Biochemist: The target is a DUF3775 domain-containing protein from Gammaproteobacteria: MLNVSGETVCRLVELAQAFQARDTVVMPEDAGNPIDDPAGAETLTEPAAGEEDSSVAEFRTVIEDLEPDQQTEVVALMWLGRGDFQEEEWEEALRLARDEWTPDTADFLLGHPLLSEYLVEGLAVFGVQCDL

The starting nanobody is: ELQLVESGGGLVQAGGSLTVSCAASGFSLSNVMRGWSRQAPGKERELVAAIDHGGGTNYADTVKGRFTISRDNAKNTLYLQMNSLKPEDTAMYYCAKLVDTPRGLVGYWGQGTQVTVSG

Structure prediction before any mutation:
């Protein structure tokens, strides 16, 4: 079962819905391709301008208040909901999330324009349904 | 049962064309990042083409303009069309599952299909 509460992930879903309604992913031409320089910061991460809106700031705060083992569960839930891993591969997804964890997990998640959809689908595997 | 089946490899003359494919069963390719890697004898494995979650494509400089990655969601199949083939394209070609992580891309590779370019 999840160490992170379903209530917390549902809050993240609400926040993601708010900031996803604003902007699309910026695809800078000078960023490396995913073959040489993985997608992280260069393809999915940035709205315009340096100002952070309130839903993004709160999303970051909620993630940063989680323990790393809870942060890795949120990442793995995103992968599960996107279809990168099947339900039977949950433990493999957790292993990858743990091995690849960084303190910048919130920034990684924020770079996914369909994050809220992925989290909703991942939570459904665990029988969690958000009242949104 | 989760399976990836690579096929379409073979012997082809320089200047020729070949399509390799990777059929998935037990899961959908439609929303995930996939790619093709290759490994020639004595060389390091090279990711030559990738298609991201939104359908955007990227290619290694060594194949750009000659290779085209695509997917057919109805057939749940990933393709690599290889044109203007050269002897240096001779390699084992692997279907790759690519997962973006906070540290970068992580690849998972299949058994591969051999492509041999003669002449």
């Amino acid at each position: 079962m999840l160490n992170v509460s379903g209530e917390t992930v549902c809050r993240l879903v609400e926040l993601a819905q708010a900031f996803q309604a604003r902007d699309t992913v910026v695809m800078p031409e000078d960023a490396g391709n995913p073959i040489d320089d993985p997608a992280g910061a260069e393809t999915l991460t940035e709205p315009a301008a340096g100002e952070e809106d309130s839903s993004v700031a709160e999303f970051r705060t909620v993630i940063e208040d989680l323990e790393p083992d809870q942060q890795t569960e949120v990442v793995a839930l995103m992968w599960l909901g996107r279809g990168d891993f099947q339900e039977e591969e949950w433990e493999e997804a957790l292993r990858l999330a743990r091995d690849e964890w960084t303190p910048d997990t919130a920034d990684f998640l924020l770079g996914h324009p369909l994050l809220s959809e992925y989290l909703v689908e991942g939570l459904a595997v665990f029988g969690v349904q958000c009242d949104l | 049962e989760l399976q990836l089946v690579e096929s379409g490899g073979g012997l082809v003359q320089a200047g020729g064309s070949l399509t390799v494919s990777c059929a998935a069963s037990g899961f959908s390719l439609s929303n995930v990042m996939r790619g093709w890697s290759r490994q020639a004898p004595g060389k390091e494995r090279e990711l030559v083409a990738a298609i991201d979650h939104g359908g955007g494509t990227n290619y290694a400089d060594t194949v750009k303009g000659r290779f085209t990655i695509s997917r057919d969601n109805a057939k749940n199949t990933l393709y690599l069309q290889m044109n203007s083939l050269k002897p240096e394209d001779t390699a084992m070609y692997y279907c790759a599952k690519l997962v973006d992580t906070p540290r970068g891309l992580v690849g998972y590779w299949g058994q591969g299909t051999q492509v041999t370019v003669s002449g």

Structural biologist: The structures and binding effects here are all computed predictions, so experiments might show something different.

Biochemist: Numbering sequentially along each chain, does the nanobody mutant Asn31Thr/Gly56Thr gain affinity?

Structural biologist: Yes, predicted affinity improves, making it the parent for subsequent replacements. In CDR1, Asn31 only grazes target Arg82, while Thr31 also brushes Gly83 and Asp84. Position 56 in CDR2 has no stable contact either way, and binder Leu2 leaves target Glu89. Threonine's compact branch may suit the target loop, but neither replacement is tested alone.

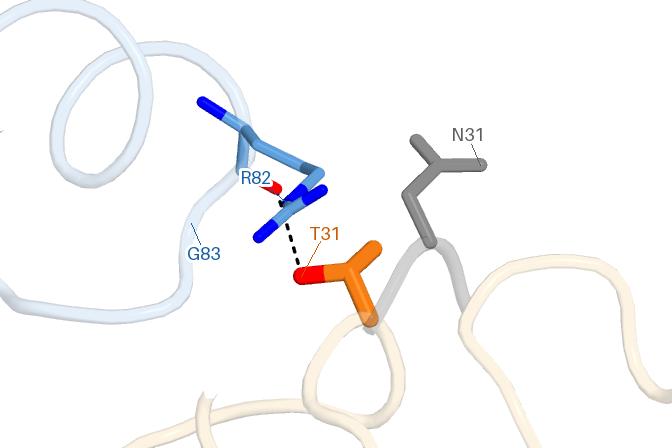
Asn31Thr beside target Arg82 and Gly83, with the old side chain gray, the new one orange and target residues blue. Here and below, any dashes link polar atoms that lie close in one sampled model; the discussion ignores those that don't recur across predictions.

Biochemist: Compared with the parent, has Ser28Asp/Tyr108Pro improved binding?

Structural biologist: No, predicted binding declines sharply. Position 28 stays unengaged. Tyr108 in CDR3 lightly touches target Phe85, Glu92 and Leu96, whereas proline reaches only Glu92. Binder His53 and Thr101 lose hydrogen bonds to target Arg82 and Glu100, although binder Lys97 gains a salt bridge to Glu89. Proline may distort CDR3 as well as removing its aromatic ring.

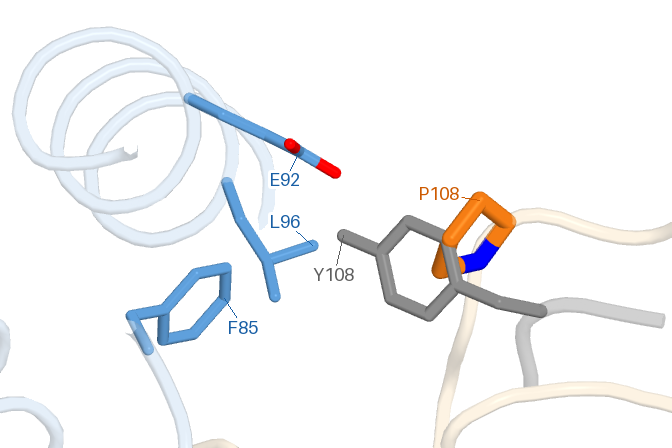
Tyr108Pro with target Phe85, Glu92 and Leu96.

Biochemist: How does Lys97His/Thr101Leu look for binding?

Structural biologist: Very poor; modelled binding deteriorates greatly. In the parent's CDR3, Lys97 hydrogen-bonds to the backbone of target Asp84, while Thr101 sits against target Trp79 and Leu96 and hydrogen-bonds to Glu100. The mutant cannot be placed reliably, so I can only infer that histidine's shorter reach or leucine's bulk and missing hydroxyl spoil the fit.

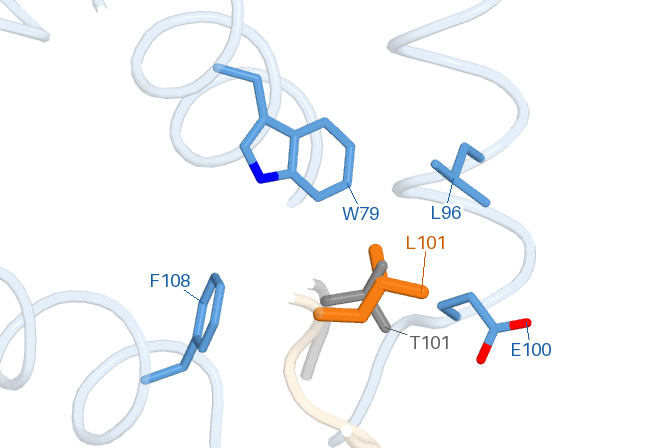
Thr101Leu with target Trp79, Leu96, Glu100 and Phe108.

Biochemist: Does Thr31Asp/His53Glu cost us anything in binding?

Structural biologist: Yes, the predicted loss is large. His53 in CDR2 hydrogen-bonds to target Arg82 and Asp84; glutamate holds neither. Asp31 keeps threonine's glancing contacts, and binder Leu105 loses target Pro34. Adding carboxylates near target Asp84 probably brings repulsion, despite the neighbouring arginine.

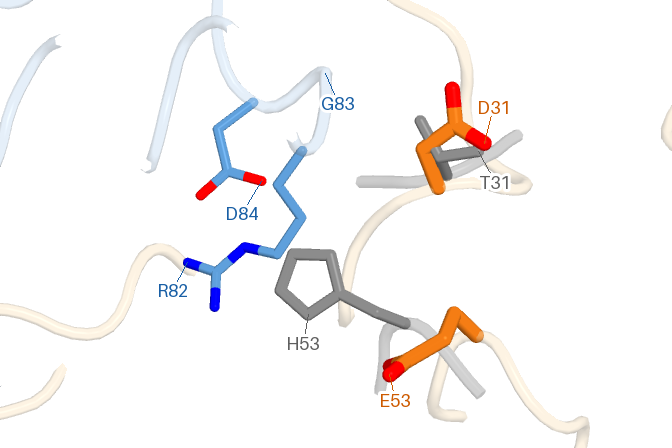
His53Glu and Thr31Asp with target Arg82, Gly83 and Asp84.

Biochemist: Does Val99Asp/Val106Met bind more tightly than the parent?

Structural biologist: No, far less tightly in the prediction, and no dependable binding arrangement emerges. The parent's Val99 nestles against target Trp79, Phe85 and Leu96, and its Val106 against Leu96 and Glu100. Burying a charge on that hydrophobic patch is probably costly, though the longer methionine could also interfere.

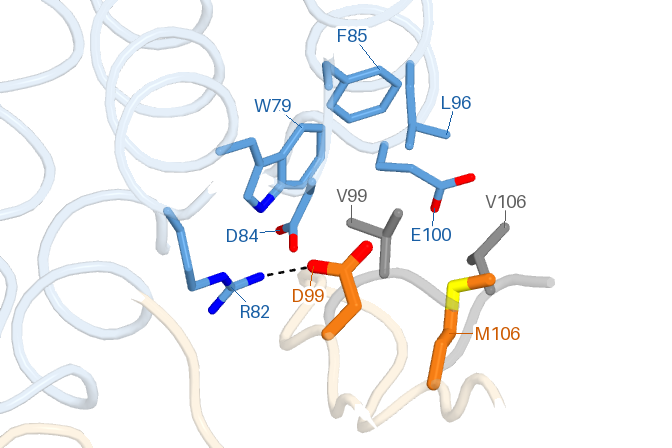
Val99Asp and Val106Met with target Trp79, Phe85, Leu96 and Glu100.

Biochemist: Is Lys97Phe/Val99Ser/Thr101Arg better, worse or the same as the parent?

Structural biologist: Much worse for computed binding, with the nanobody's placement uncertain. Phenylalanine cannot supply lysine's hydrogen bond to target Asp84, serine offers the hydrophobic patch less than valine, and arginine may be too large for threonine's place by target Trp79. Any of these could be responsible.

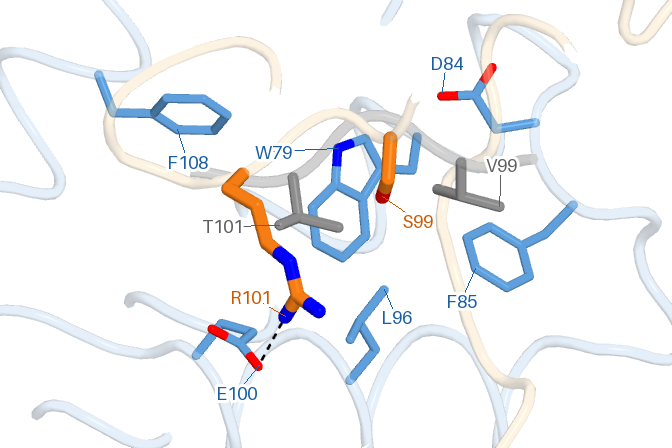
Thr101Arg and Val99Ser with target Trp79, Phe85, Leu96 and Glu100.

Biochemist: Is Thr31Val/Tyr59Phe/Val99Ala a gain-of-affinity mutant?

Structural biologist: No, predicted affinity falls steeply, again without a trustworthy complex. The binder loses hydroxyls at position 31, beside target Gly83, and position 59, which skims target Ile35 in the parent. Alanine at 99 may underfill the hydrophobic patch. All three mutants replacing Val99 fare badly, though each carries other changes.

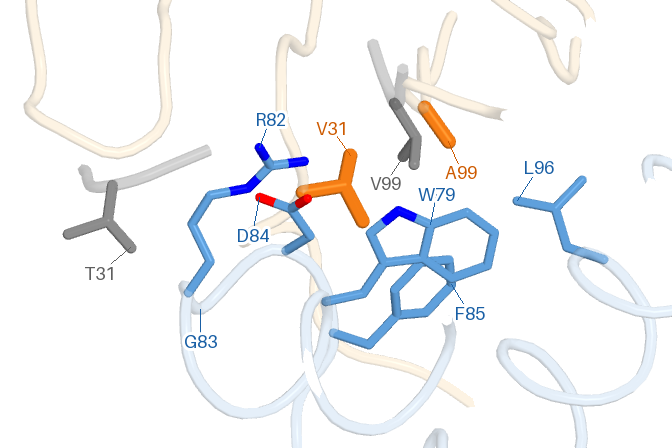
Val99Ala and Thr31Val with target Trp79, Gly83, Phe85 and Leu96.

Biochemist: Has Val32Ile/Met33Asn improved on the parent's binding?

Structural biologist: No, modelled binding drops a long way. In CDR1, Ile32 rests on target Asp84 as valine does, but Asn33 gives up methionine's packing against target Pro34. Binder His53 also loses its hydrogen bonds, and new packing by binder Leu2 and Lys97 does not compensate. A short polar amide is plausibly a poor partner for the proline ring.

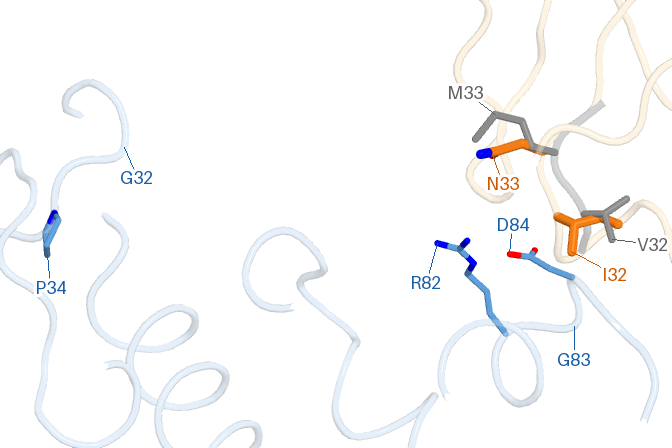
Val32Ile and Met33Asn with target Pro34, Arg82 and Asp84.

Biochemist: How does Arg34Met/Asn58Ser look?

Structural biologist: Promising: predicted binding improves, and this becomes the parent. The contacts do not explain why. Neither residue at binder position 34 engages the target steadily, and Ser58 keeps target Asn33 while shedding asparagine's contacts with Pro34 and Ile35.

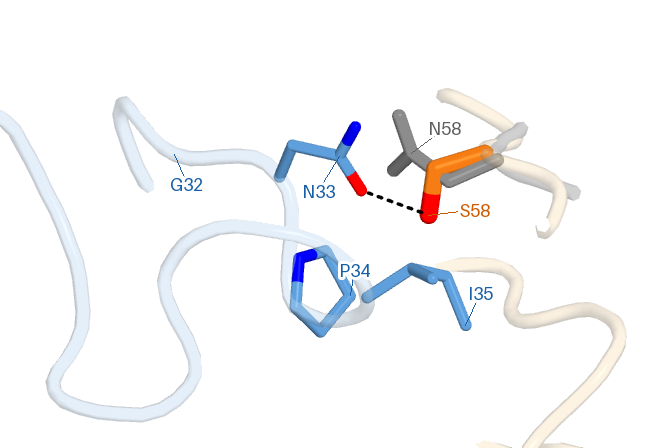
Asn58Ser with target Asn33, Pro34 and Ile35.

Biochemist: Does Gly54Asp/Arg103Ser cost any binding?

Structural biologist: No, binding is expected to hold about level, and the parent stays. Position 54 makes no lasting contact either way. Arg103 in CDR3 lies against target Glu100 and Thr102; serine loses Thr102 but hydrogen-bonds to Glu100, including backbone to backbone. Binder Pro102 gains target Val75, while binder Thr101 loses its bond to Glu100, so the changes may cancel.

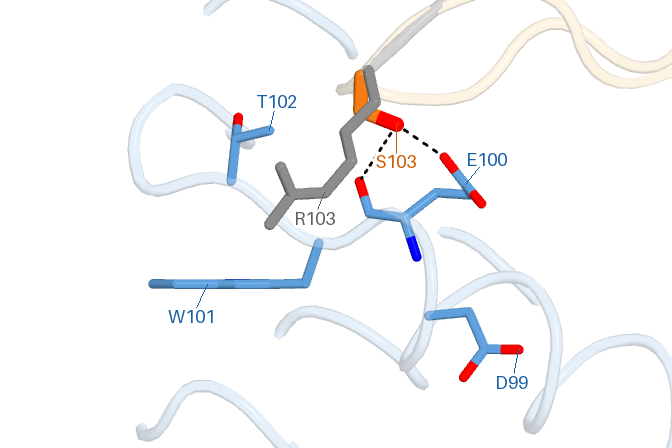
Arg103Ser with target Asp99, Glu100, Trp101 and Thr102.

Biochemist: Does Ser58Thr/Arg103Ser bind more tightly than the parent?

Structural biologist: No, about as tightly by prediction, so it is not kept. Ser103 makes the same exchange around target Glu100, and Thr58 lets go of target Asn33, suggesting that contact contributes little.

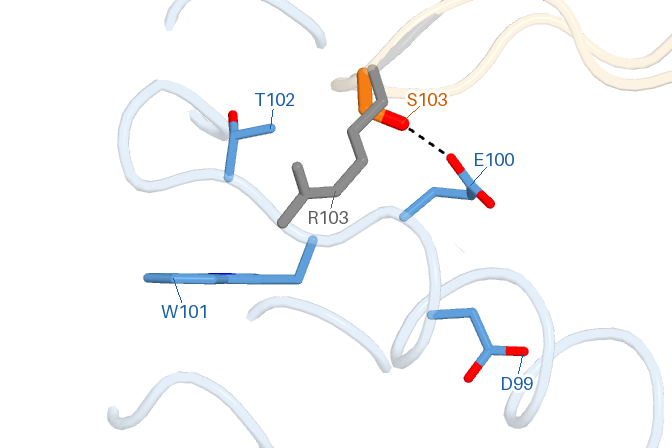
Arg103Ser beside target Glu100 and Thr102.

Biochemist: And is Ser58Ala/Arg103Ser better, worse or the same?

Structural biologist: About the same in computed binding, leaving the parent unchanged. Ala58 also loses target Asn33, and Ser103 behaves as before. In this setting the binder seems to need neither the hydroxyl at 58 nor the charge at 103.

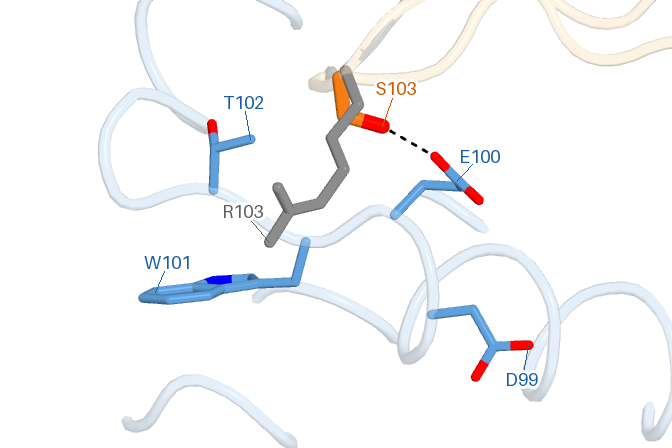
Arg103Ser alongside target residues Asp99 through Thr102.

Biochemist: Does Ser28Pro/Thr57Leu/Asp100Leu gain affinity?

Structural biologist: Yes, predicted affinity rises, giving a new parent. Pro28 grazes target Gln86, which serine does not, and binder Phe27 settles against it too; position 57 remains unengaged. In CDR3, Asp100 has a salt bridge to target Arg82, hydrogen bonds to Trp79 and His112, and packing against Phe108, but lies near the like-charged Asp84. Leucine trades all this for contact with target Ala39. Relieved repulsion or a stiffer CDR1 might help, but this mutant cannot separate them.

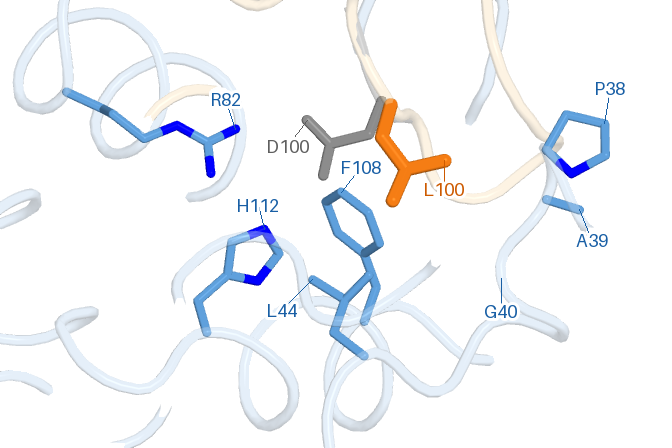
Asp100Leu with target Ala39, Arg82, Phe108 and His112.

Biochemist: Against that parent, has Pro28Thr/Met33Ile/Leu100Asp improved binding?

Structural biologist: No, modelled binding declines. Asp100 recovers its earlier contacts, and Ile33 still meets target Pro34. However, binder residues 27 and 28 leave target Gln86, and binder Thr31 loses the packing and hydrogen bond it has with target Gly83 in the parent. That suggests CDR1 sits less well.

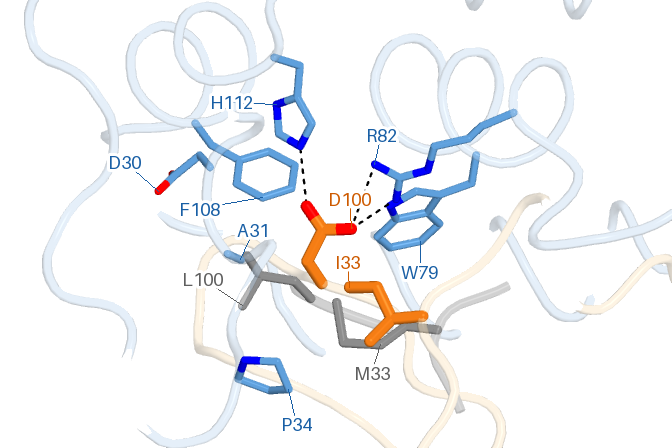
Leu100Asp and Met33Ile with target Pro34, Trp79, Arg82, Phe108 and His112.

Biochemist: How does Ser58Thr/Leu100Asp look for binding?

Structural biologist: Unremarkable, with predicted binding essentially unchanged, so the parent stands. Thr58 drops the contacts serine now makes with target Asn33 and Ile35, Asp100 regains its polar network, and binder Phe27 leaves target Gln86. Leucine at 100 therefore seems unnecessary for the earlier gain, and the preceding decline more likely reflects Pro28Thr or Met33Ile.

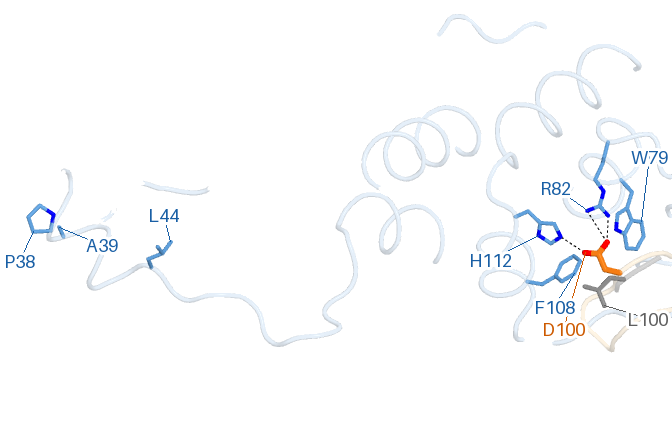
Leu100Asp with target Ala39, Trp79, Arg82, Phe108 and His112.

Biochemist: Which design is best overall?

Structural biologist: The one carrying Ser28Pro/Asn31Thr/Arg34Met/Gly56Thr/Thr57Leu/Asn58Ser/Asp100Leu. It has a confidently modelled interface and is predicted to bind far better than the start: ELQLVESGGGLVQAGGSLTVSCAASGFPLSTVMMGWSRQAPGKERELVAAIDHGGTLSYADTVKGRFTISRDNAKNTLYLQMNSLKPEDTAMYYCAKLVLTPRGLVGYWGQGTQVTVSG

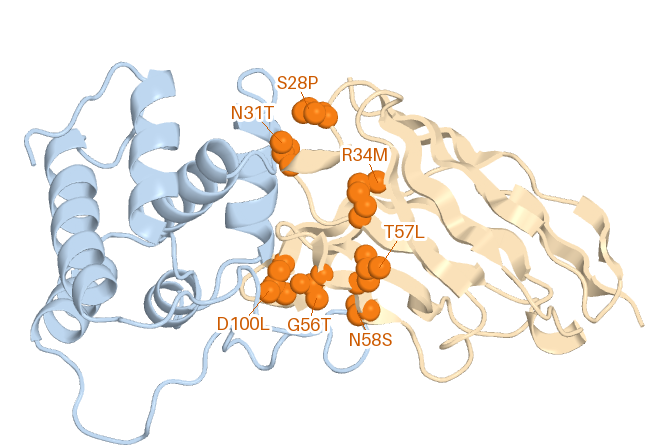
The whole final complex, with the target pale blue, the binder pale orange and side chains that differ from the start as orange spheres.

Biochemist: What does this target want from a binder?

Structural biologist: The predictions favor compact CDR3 side chains against target Trp79, Phe85 and Leu96: hydrophobic Val99 and Val106, and Thr101 with its hydroxyl for target Glu100. Beside them, they favor aromatic Tyr108 against target Phe85 and Glu92, and Lys97 reaching the backbone of target Asp84. The target's Arg82 to Asp84 stretch suits hydrogen-bonding His53 and Thr31 with small Val32, while target Pro34 suits nonpolar Met33. Pro28 may help seat CDR1. Binder positions 58, 100 and 103 tolerate the alternatives tried.

Because the replacements come in groups, individual roles remain inferences. Still, the predictions argue against acids at binder positions 31 and 53, smaller or polar residues at 99, bulk at 101, rings at 97, a short polar residue at 33 and proline at 108.